Biochemist: The target is a type II toxin-antitoxin system PemK/MazF family toxin: MNLKMLKRSSLALAKATEYIGKLMTAKFPYYNNQENRIKFKKRPILIIGVEKKQFPCDVTVLPVSKVSHKRHIHPEFDVEVSGNKCKQLKLHHSPSYIRTHKIATVHSSDIGHTIISDMRTIDKELFDHIKASHHKFVKNILFQ

The starting nanobody, numbered sequentially, is: EVQLVESGGGLVQAGGSLRLSCVASGIDISDDELAWYRQPPGNERDWVATIYEIATNYADSVKGRFTVSRDNAKNTLYLQMNSLEPEDTATYYCWDDDEDIWGQGTLVTVSS

Predicted structure:
Amino acid sequence: MNLKMLKRSSLALAKATEYIGKLMTAKFPYYNNQENRIKFKKRPILIIGVEKKQFPCDVTVLPVSKVSHKRHIHPEFDVEVSGNKCKQLKLHHSPSYIRTHKIATVHSSDIGHTIISDMRTIDKELFDHIKASHHKFVKNILFQ
Amino acid sequence: EVQLVESGGGLVQAGGSLRLSCVASGIDISDDELAWYRQPPGNERDWVATIYEIATNYADSVKGRFTVSRDNAKNTLYLQMNSLEPEDTATYYCWDDDEDIWGQGTLVTVSS
């Protein structure tokens, strides 16, 4: 029995739409060279959309990353957060980047129980800017 | 061998305090999302607290009384429990969400 599924009652009792704008964690696969297999690691994500009103459902997320190699920072679509804003958002790495061009869909069962912070409540202007950046990216892709 | 081992449980009077420890061996838990759960006698396992990096969350029933923390150098997760109530009586488990590994539990009994 998966205790994670049984103990997600706070998510199951809340409307999924209430999670839009929250920074949380999600499981992502990586290849572990030492163990020679695929493993999973929790990474920070920003929820920007939900499939349904109630969990469980799919959620649409943007990854949050320190982006270790500067050449990989996208000059237009990586939104930087640094300094005091990282402290307010409880992001460990400063700077951190919200990667508005790297949208992903994750099932709610792969989202962790930790709410890092609520970006929409803490800084609605930043959240709106991030959504606008993502929207622009999608328009660029669709109307090349 | 990969394992999580809880300790620090015991019998305590209502209003008292305990600090639980969860020591990991065979894995490095430094970057993992970690949690405390508890199972009251005859009941299902309930979520208590989570920690990811510097972010912490708590069940409403323990907010303000319990504090979760980690010491990455010691590969250890902690739960400081203050103002204990008889309803806090349970077996407490630590969980590494990334690896999906549980400890074997430590019993906390709070007497009135």
């Amino acid at each position: 029995m998966n205790l994670k599924m049984l103990k997600r009652s706070s998510l199951a009792l809340a409307k999924a739409t209430e999670y839009i704008g929250k920074l949380m964690t999600a499981k992502f696969p990586y290849y572990n060279n030492q163990e020679n297999r695929i493993k999973f690691k929790k990474r920070p994500i920003l929820i920007i959309g939900v499939e349904k009103k109630q969990f469980p459902c799919d959620v649409t997320v943007l990854p949050v990353s320190k982006v270790s190699h500067k050449r990989h920072i996208h000059p237009e679509f990586d939104v930087e957060v640094s300094g005091n804003k990282c402290k307010q958002l409880k992001l460990h790495h400063s700077p951190s980047y919200i990667r508005t061009h790297k949208i992903a869909t994750v099932h709610s069962s792969d989202i962790g129980h930790t709410i890092i912070s609520d970006m929409r409540t803490i800084d609605k202007e930043l959240f709106d800017h991030i959504k606008a950046s993502h929207h622009k990216f999608v328009k660029n892709i669709l109307f090349q | 061998e990969v394992q999580l081992v809880e300790s620090g449980g015991g019998l305590v009077q209502a209003g008292g305090s305990l600090r639980l420890s969860c020591v990991a061996s065979g894995i490095d838990i430094s970057d993992d999302e970690l949690a405390w759960y508890r199972q009251p006698p005859g009941n299902e396992r309930d979520w208590v607290a989570t920690i990811y990096e510097i972010a912490t969350n708590y069940a409403d029933s323990v907010k303000g009384r319990f504090t979760v923390s980690r010491d990455n150098a010691k590969n250890t997760l902690y739960l400081q429990m203050n103002s204990l109530e008889p309803e806090d009586t349970a077996t407490y488990y630590c969980w590494d969400d990334d690896e999906d590994i549980w400890g074997q539990g430590t019993l906390v009994t709070v007497s009135s």

Structural biologist: All structures and binding outcomes here are computed, and none has been measured.

Biochemist: Is I51E likely to strengthen binding?

Structural biologist: No, it probably weakens it greatly. Ile51 in CDR2 only grazes target Thr114, and the variant has no reliable pose. That faint contact explains little; perhaps a charge here unsettles the loop.

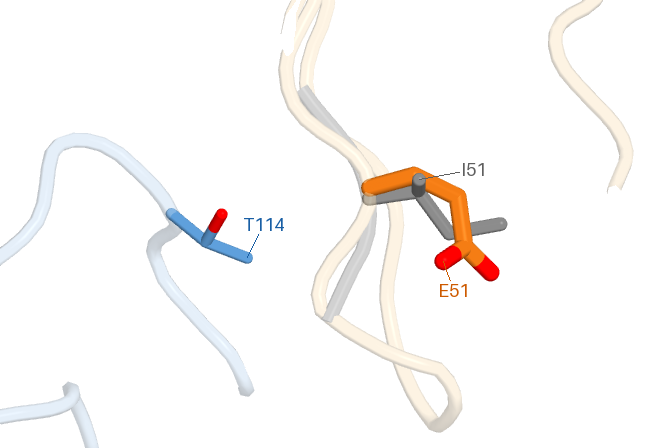
I51E near target Thr114, overlaid on the reference pose, with the old side chain gray, the new one orange and target residues blue. In every panel, a dashed line is a polar contact in that particular model; the text follows the consensus of the predictions, so the two can differ.

Biochemist: Would D97N tighten the grip?

Structural biologist: No, the predicted grip weakens. Asp97 in CDR3 forms a salt bridge with target Lys42, and its backbone hydrogen-bonds to target Lys27. Asparagine keeps neither and just brushes the surface, so the charge probably matters.

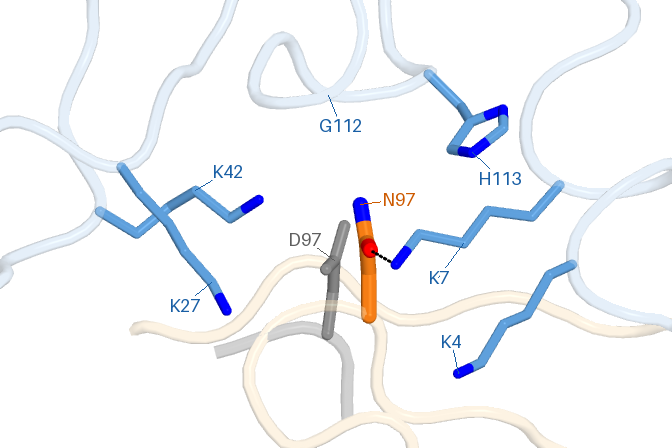
D97N with target Lys27, Lys42, Gly112 and His113.

Biochemist: Is Y52E+D97W worth pursuing?

Structural biologist: No, predicted binding is far worse, with no dependable pose. Tyr52 in CDR2 lies against target Thr25, Pro44, Thr114 and Ile116 and hydrogen-bonds to the Lys42 backbone. Its ring and the Asp97 charge go together, so blame can't be divided.

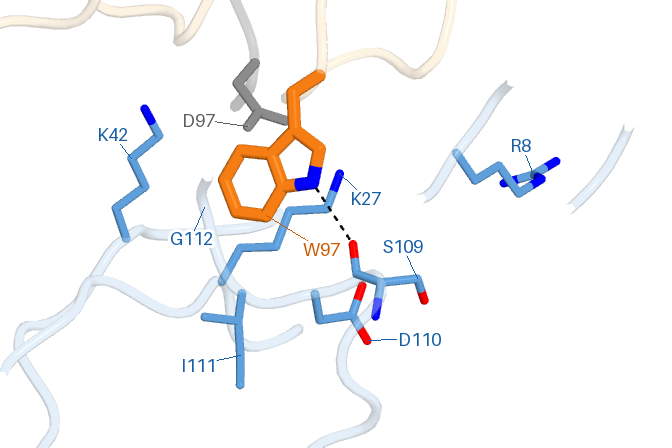
D97W with target Lys27, Lys42 and Gly112.

Biochemist: Does D31P+D97N look likely to gain or lose affinity?

Structural biologist: Likely to lose a great deal, and no convincing pose emerges. Asp31 in CDR1 hardly reaches target Lys41. Since D97N alone costs less, proline may add harm by constraining the loop.

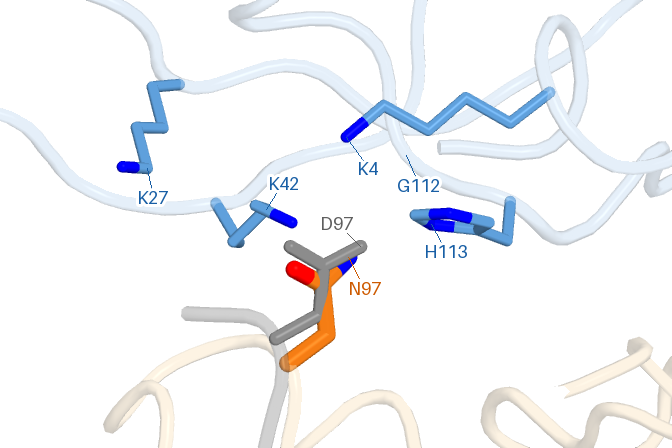
D97N with target Lys27, Lys42 and His113.

Biochemist: Can Y52G+I54V out-bind the reference, still our starting design?

Structural biologist: No, it is predicted to fall far short, without a settled pose. Glycine removes the Tyr52 ring, while valine shortens Ile54, which rests on target Lys90. Both sacrifice packing surface.

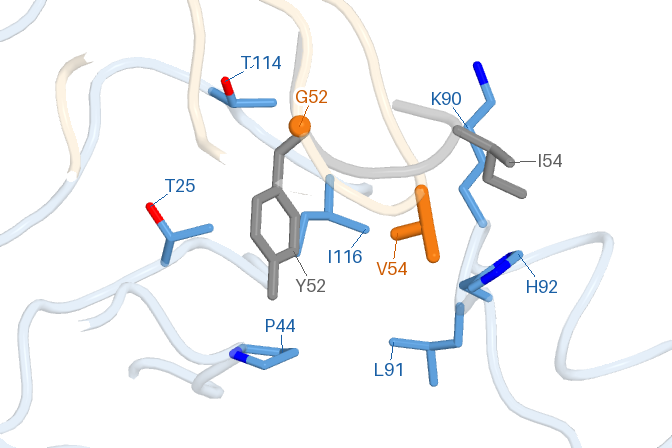
Y52G+I54V overlaid on the reference pose, with target Thr25, Pro44, Lys90 and Ile116.

Biochemist: Is Y52R+N57E likely to improve binding?

Structural biologist: No, it probably weakens it sharply, and the pose is uncertain. Asn57 in CDR2 sits against target Thr114 and Ile115, hydrogen-bonding to the latter's backbone. Both mutations bring charge to a partly nonpolar patch, which may suit it poorly.

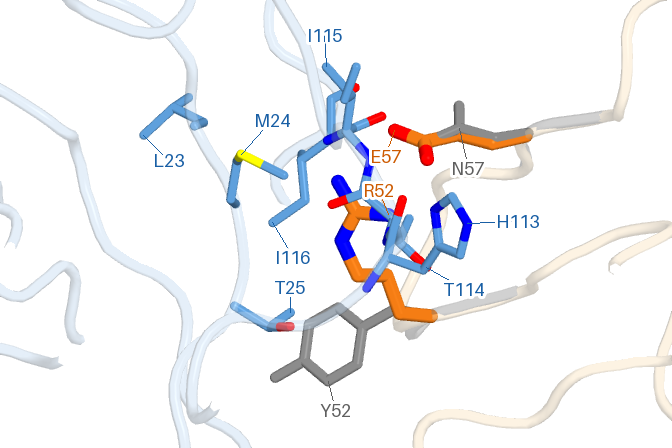
Y52R+N57E overlaid on the reference pose, with target Thr25, Thr114, Ile115 and Ile116.

Biochemist: Would Y52W strengthen the hold on the target?

Structural biologist: No, the modelled hold is much weaker. Tryptophan still meets target Thr25, Thr114 and Ile116, but loses Pro44 and the bond to the Lys42 backbone. The site seems to need tyrosine's shape, and perhaps its hydroxyl, beyond mere aromatic bulk.

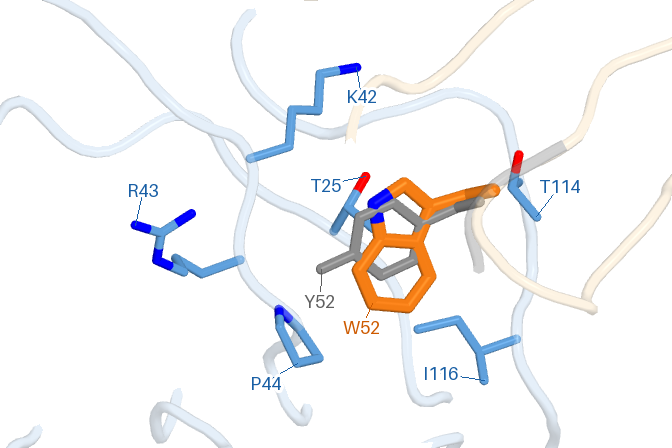
Y52W with target Thr25, Lys42, Pro44, Thr114 and Ile116.

Biochemist: Is T50S+W95F worth taking further?

Structural biologist: Yes, it is predicted to bind better and becomes the reference. In CDR2, Ser50 gives up threonine's packing on target His113, keeps the hydrogen bond to Thr114 and adds one to that residue's backbone. Binder Asn57 shifts to bond with the target's His113 backbone. Neither residue at CDR3 position 95 makes steady contact, but this trial can't apportion credit.

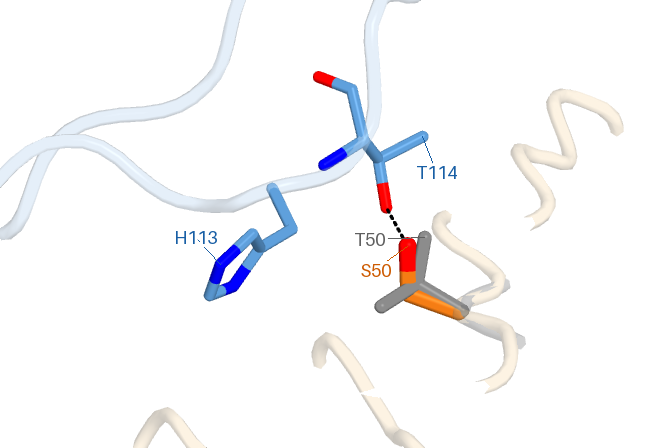
T50S with target His113 and Thr114.

Biochemist: Assess whether S50T alone gains or loses affinity.

Structural biologist: It likely loses affinity, so Ser50 stays. Threonine retains both bonds to target Thr114 and regains His113, so the contacts don't explain the drop. Still, serine is favored with Phe95 present, possibly because the space is tight.

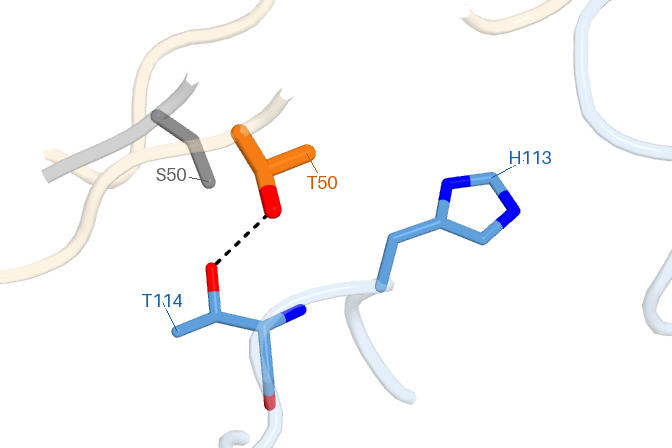
S50T with target His113 and Thr114.

Biochemist: Can E33D beat the reference?

Structural biologist: No, it falls far short in the prediction and has no trustworthy pose. Glu33 in CDR1 hydrogen-bonds to target Thr25 and Thr114 and forms a salt bridge with Lys42. Aspartate has the same charge but is a carbon shorter, so reach appears essential.

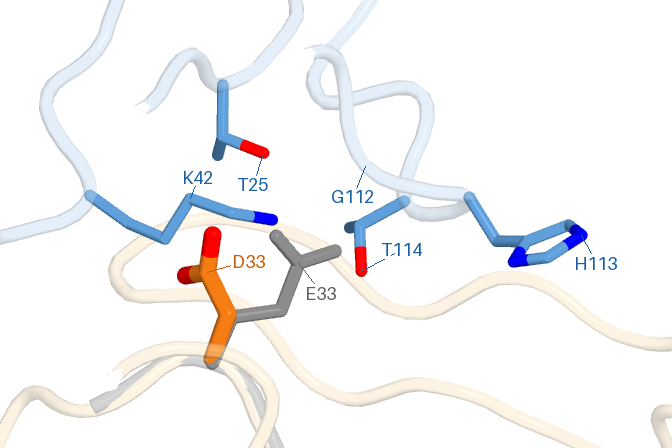
E33D overlaid on the reference pose, with target Thr25, Lys42 and Thr114.

Biochemist: Is S50G+Y52H likely to strengthen binding?

Structural biologist: No, it probably weakens it severely, leaving the pose unresolved. Glycine lacks the hydroxyl that Ser50 offers target Thr114, and histidine is smaller and more polar than Tyr52. Either could be responsible.

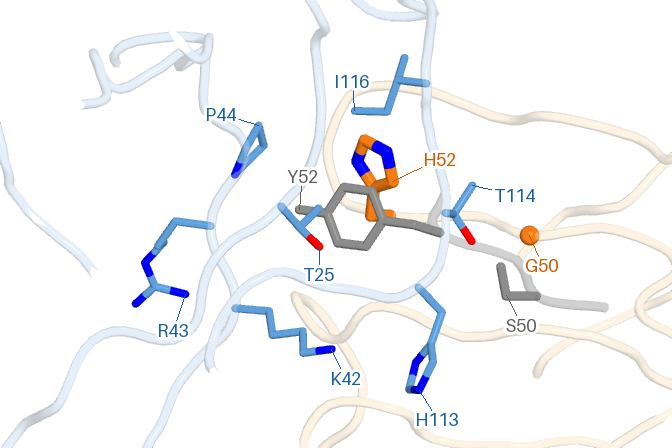
S50G+Y52H with target Thr25, Pro44, Thr114 and Ile116.

Biochemist: Would I54T+N57D improve the grip?

Structural biologist: No, predicted binding stays roughly level, and the reference is kept. Thr54 only skims target Lys90, where isoleucine packs. Asp57 trades the bond to the target's His113 backbone for one to Ile115 and leans on Thr114, while binder Ser50 loses its bond to the Thr114 backbone. Gains and losses may cancel.

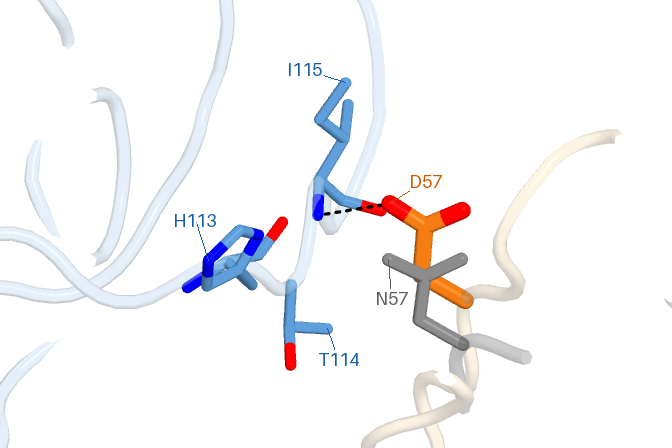
N57D with target His113, Thr114 and Ile115.

Biochemist: Is D32Y+E33D worth pursuing?

Structural biologist: No, expected binding is far worse, with no credible pose. Tyrosine can't make the salt bridge between Asp32 in CDR1 and target Lys41. But E33D is already very damaging alone, so we learn little about position 32.

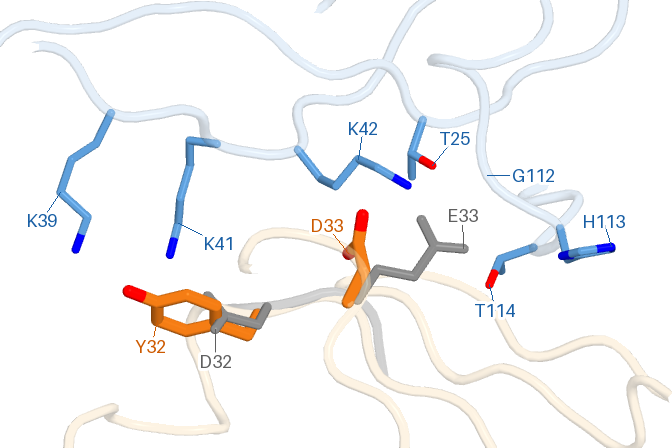
D32Y+E33D overlaid on the reference pose, with target Thr25, Lys41, Lys42 and Thr114.

Biochemist: Should E33L+S50Y gain or lose affinity?

Structural biologist: It likely loses heavily, and its placement is unreliable. Leucine can't reproduce the polar bonds of Glu33 to target Thr25, Lys42 and Thr114, and tyrosine may crowd the spot where Ser50 meets Thr114. Their effects aren't separable.

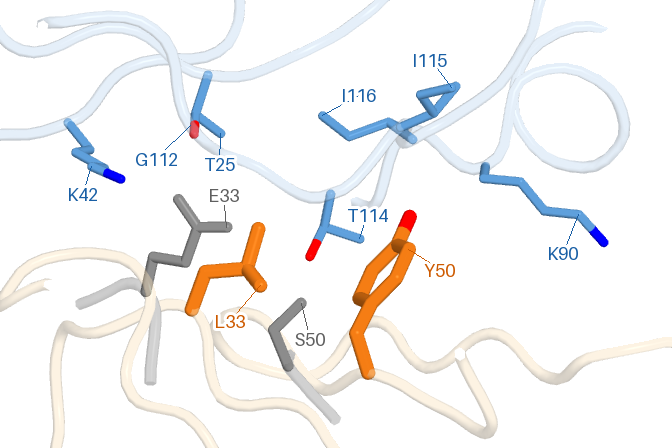
E33L+S50Y with target Thr25, Lys42 and Thr114.

Biochemist: Can N57T out-bind the reference?

Structural biologist: Yes, it is predicted to, and it becomes the new reference. Asn57 bonds to the target's His113 backbone, whereas Thr57 bonds to the Ile115 backbone and nestles against Thr114 and Ile115. A hydroxyl paired with a methyl plausibly suits this mixed surface. Binder Asp98 also gains a salt bridge with target Lys41.

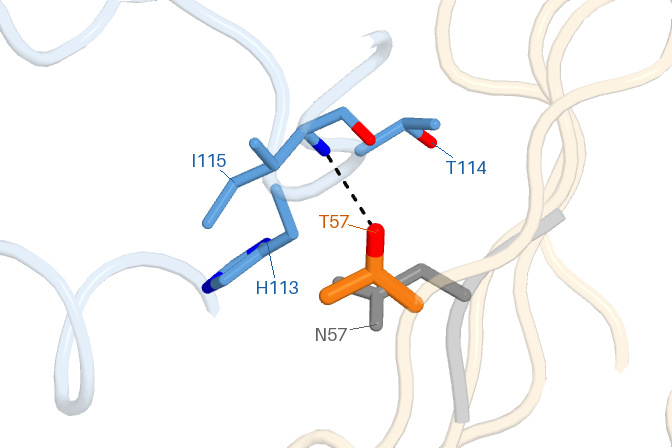
N57T with target His113, Thr114 and Ile115.

Biochemist: Is Y52K likely to help binding?

Structural biologist: No, it probably weakens it drastically, and no firm pose remains. A flexible lysine seems a poor substitute for a ring covering target Thr25, Lys42, Pro44, Thr114 and Ile116, and it may repel Lys42.

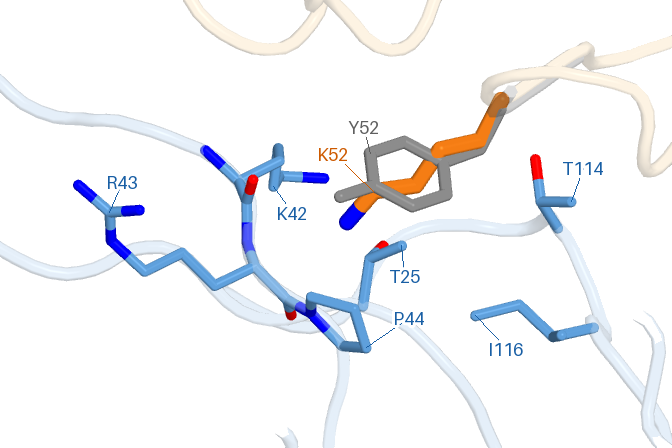
Y52K overlaid on the reference pose, with target Thr25, Lys42, Pro44 and Ile116.

Biochemist: Would T57N+F95W strengthen the grip?

Structural biologist: No, the predicted grip is far weaker, so both are dropped. Asn57 loses threonine's packing and backbone bond, only glancing off target His113, Thr114 and Ile115. Phe95 in the reference now touches target Lys7, as does tryptophan. The size of the loss hints that phenylalanine helps, though it is never changed alone.

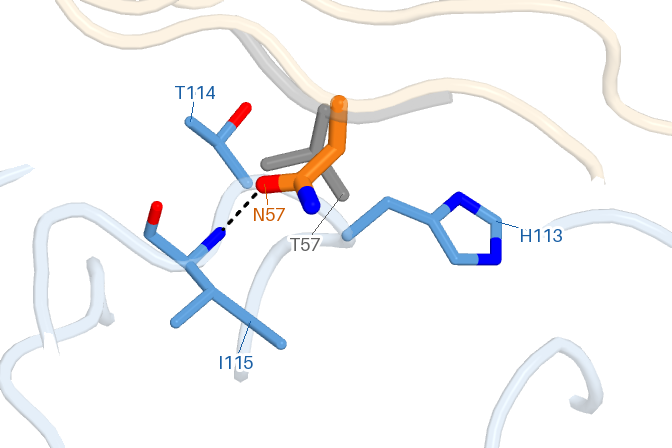
T57N with target His113, Thr114 and Ile115.

Biochemist: Which design is best overall?

Structural biologist: T50S+N57T+W95F, with a confidently modelled interface and far better predicted binding than the start: EVQLVESGGGLVQAGGSLRLSCVASGIDISDDELAWYRQPPGNERDWVASIYEIATTYADSVKGRFTVSRDNAKNTLYLQMNSLEPEDTATYYCFDDDEDIWGQGTLVTVSS

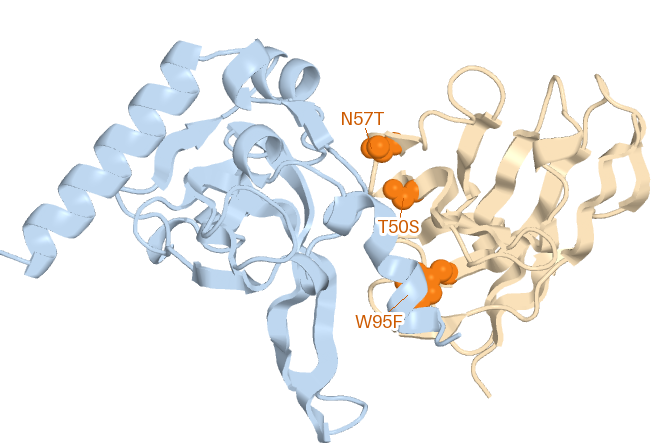
The final complex, target pale blue and binder pale orange, with side chains that differ from the start as orange spheres.

Biochemist: What does this target want from a binder?

Structural biologist: The predictions favor acidic side chains facing its lysines. Glu33 needs its full length to reach target Thr25, Lys42 and Thr114, and Asp97 is best left charged beside target Lys7 and Lys42. Binder Asp32 and Asp98 pair with target Lys41, and Glu99 with Lys39, though none is tested alone.

They also favor tyrosine at 52, spanning the target patch around Pro44 and Ile116, and small hydroxyl residues, Ser50 and Thr57, along target Thr114 and Ile115. Phe95 accompanies them, with its own contribution uncertain. Avoid replacing Tyr52, even with tryptophan, shortening Glu33, neutralizing Asp97 or putting glutamate at 51.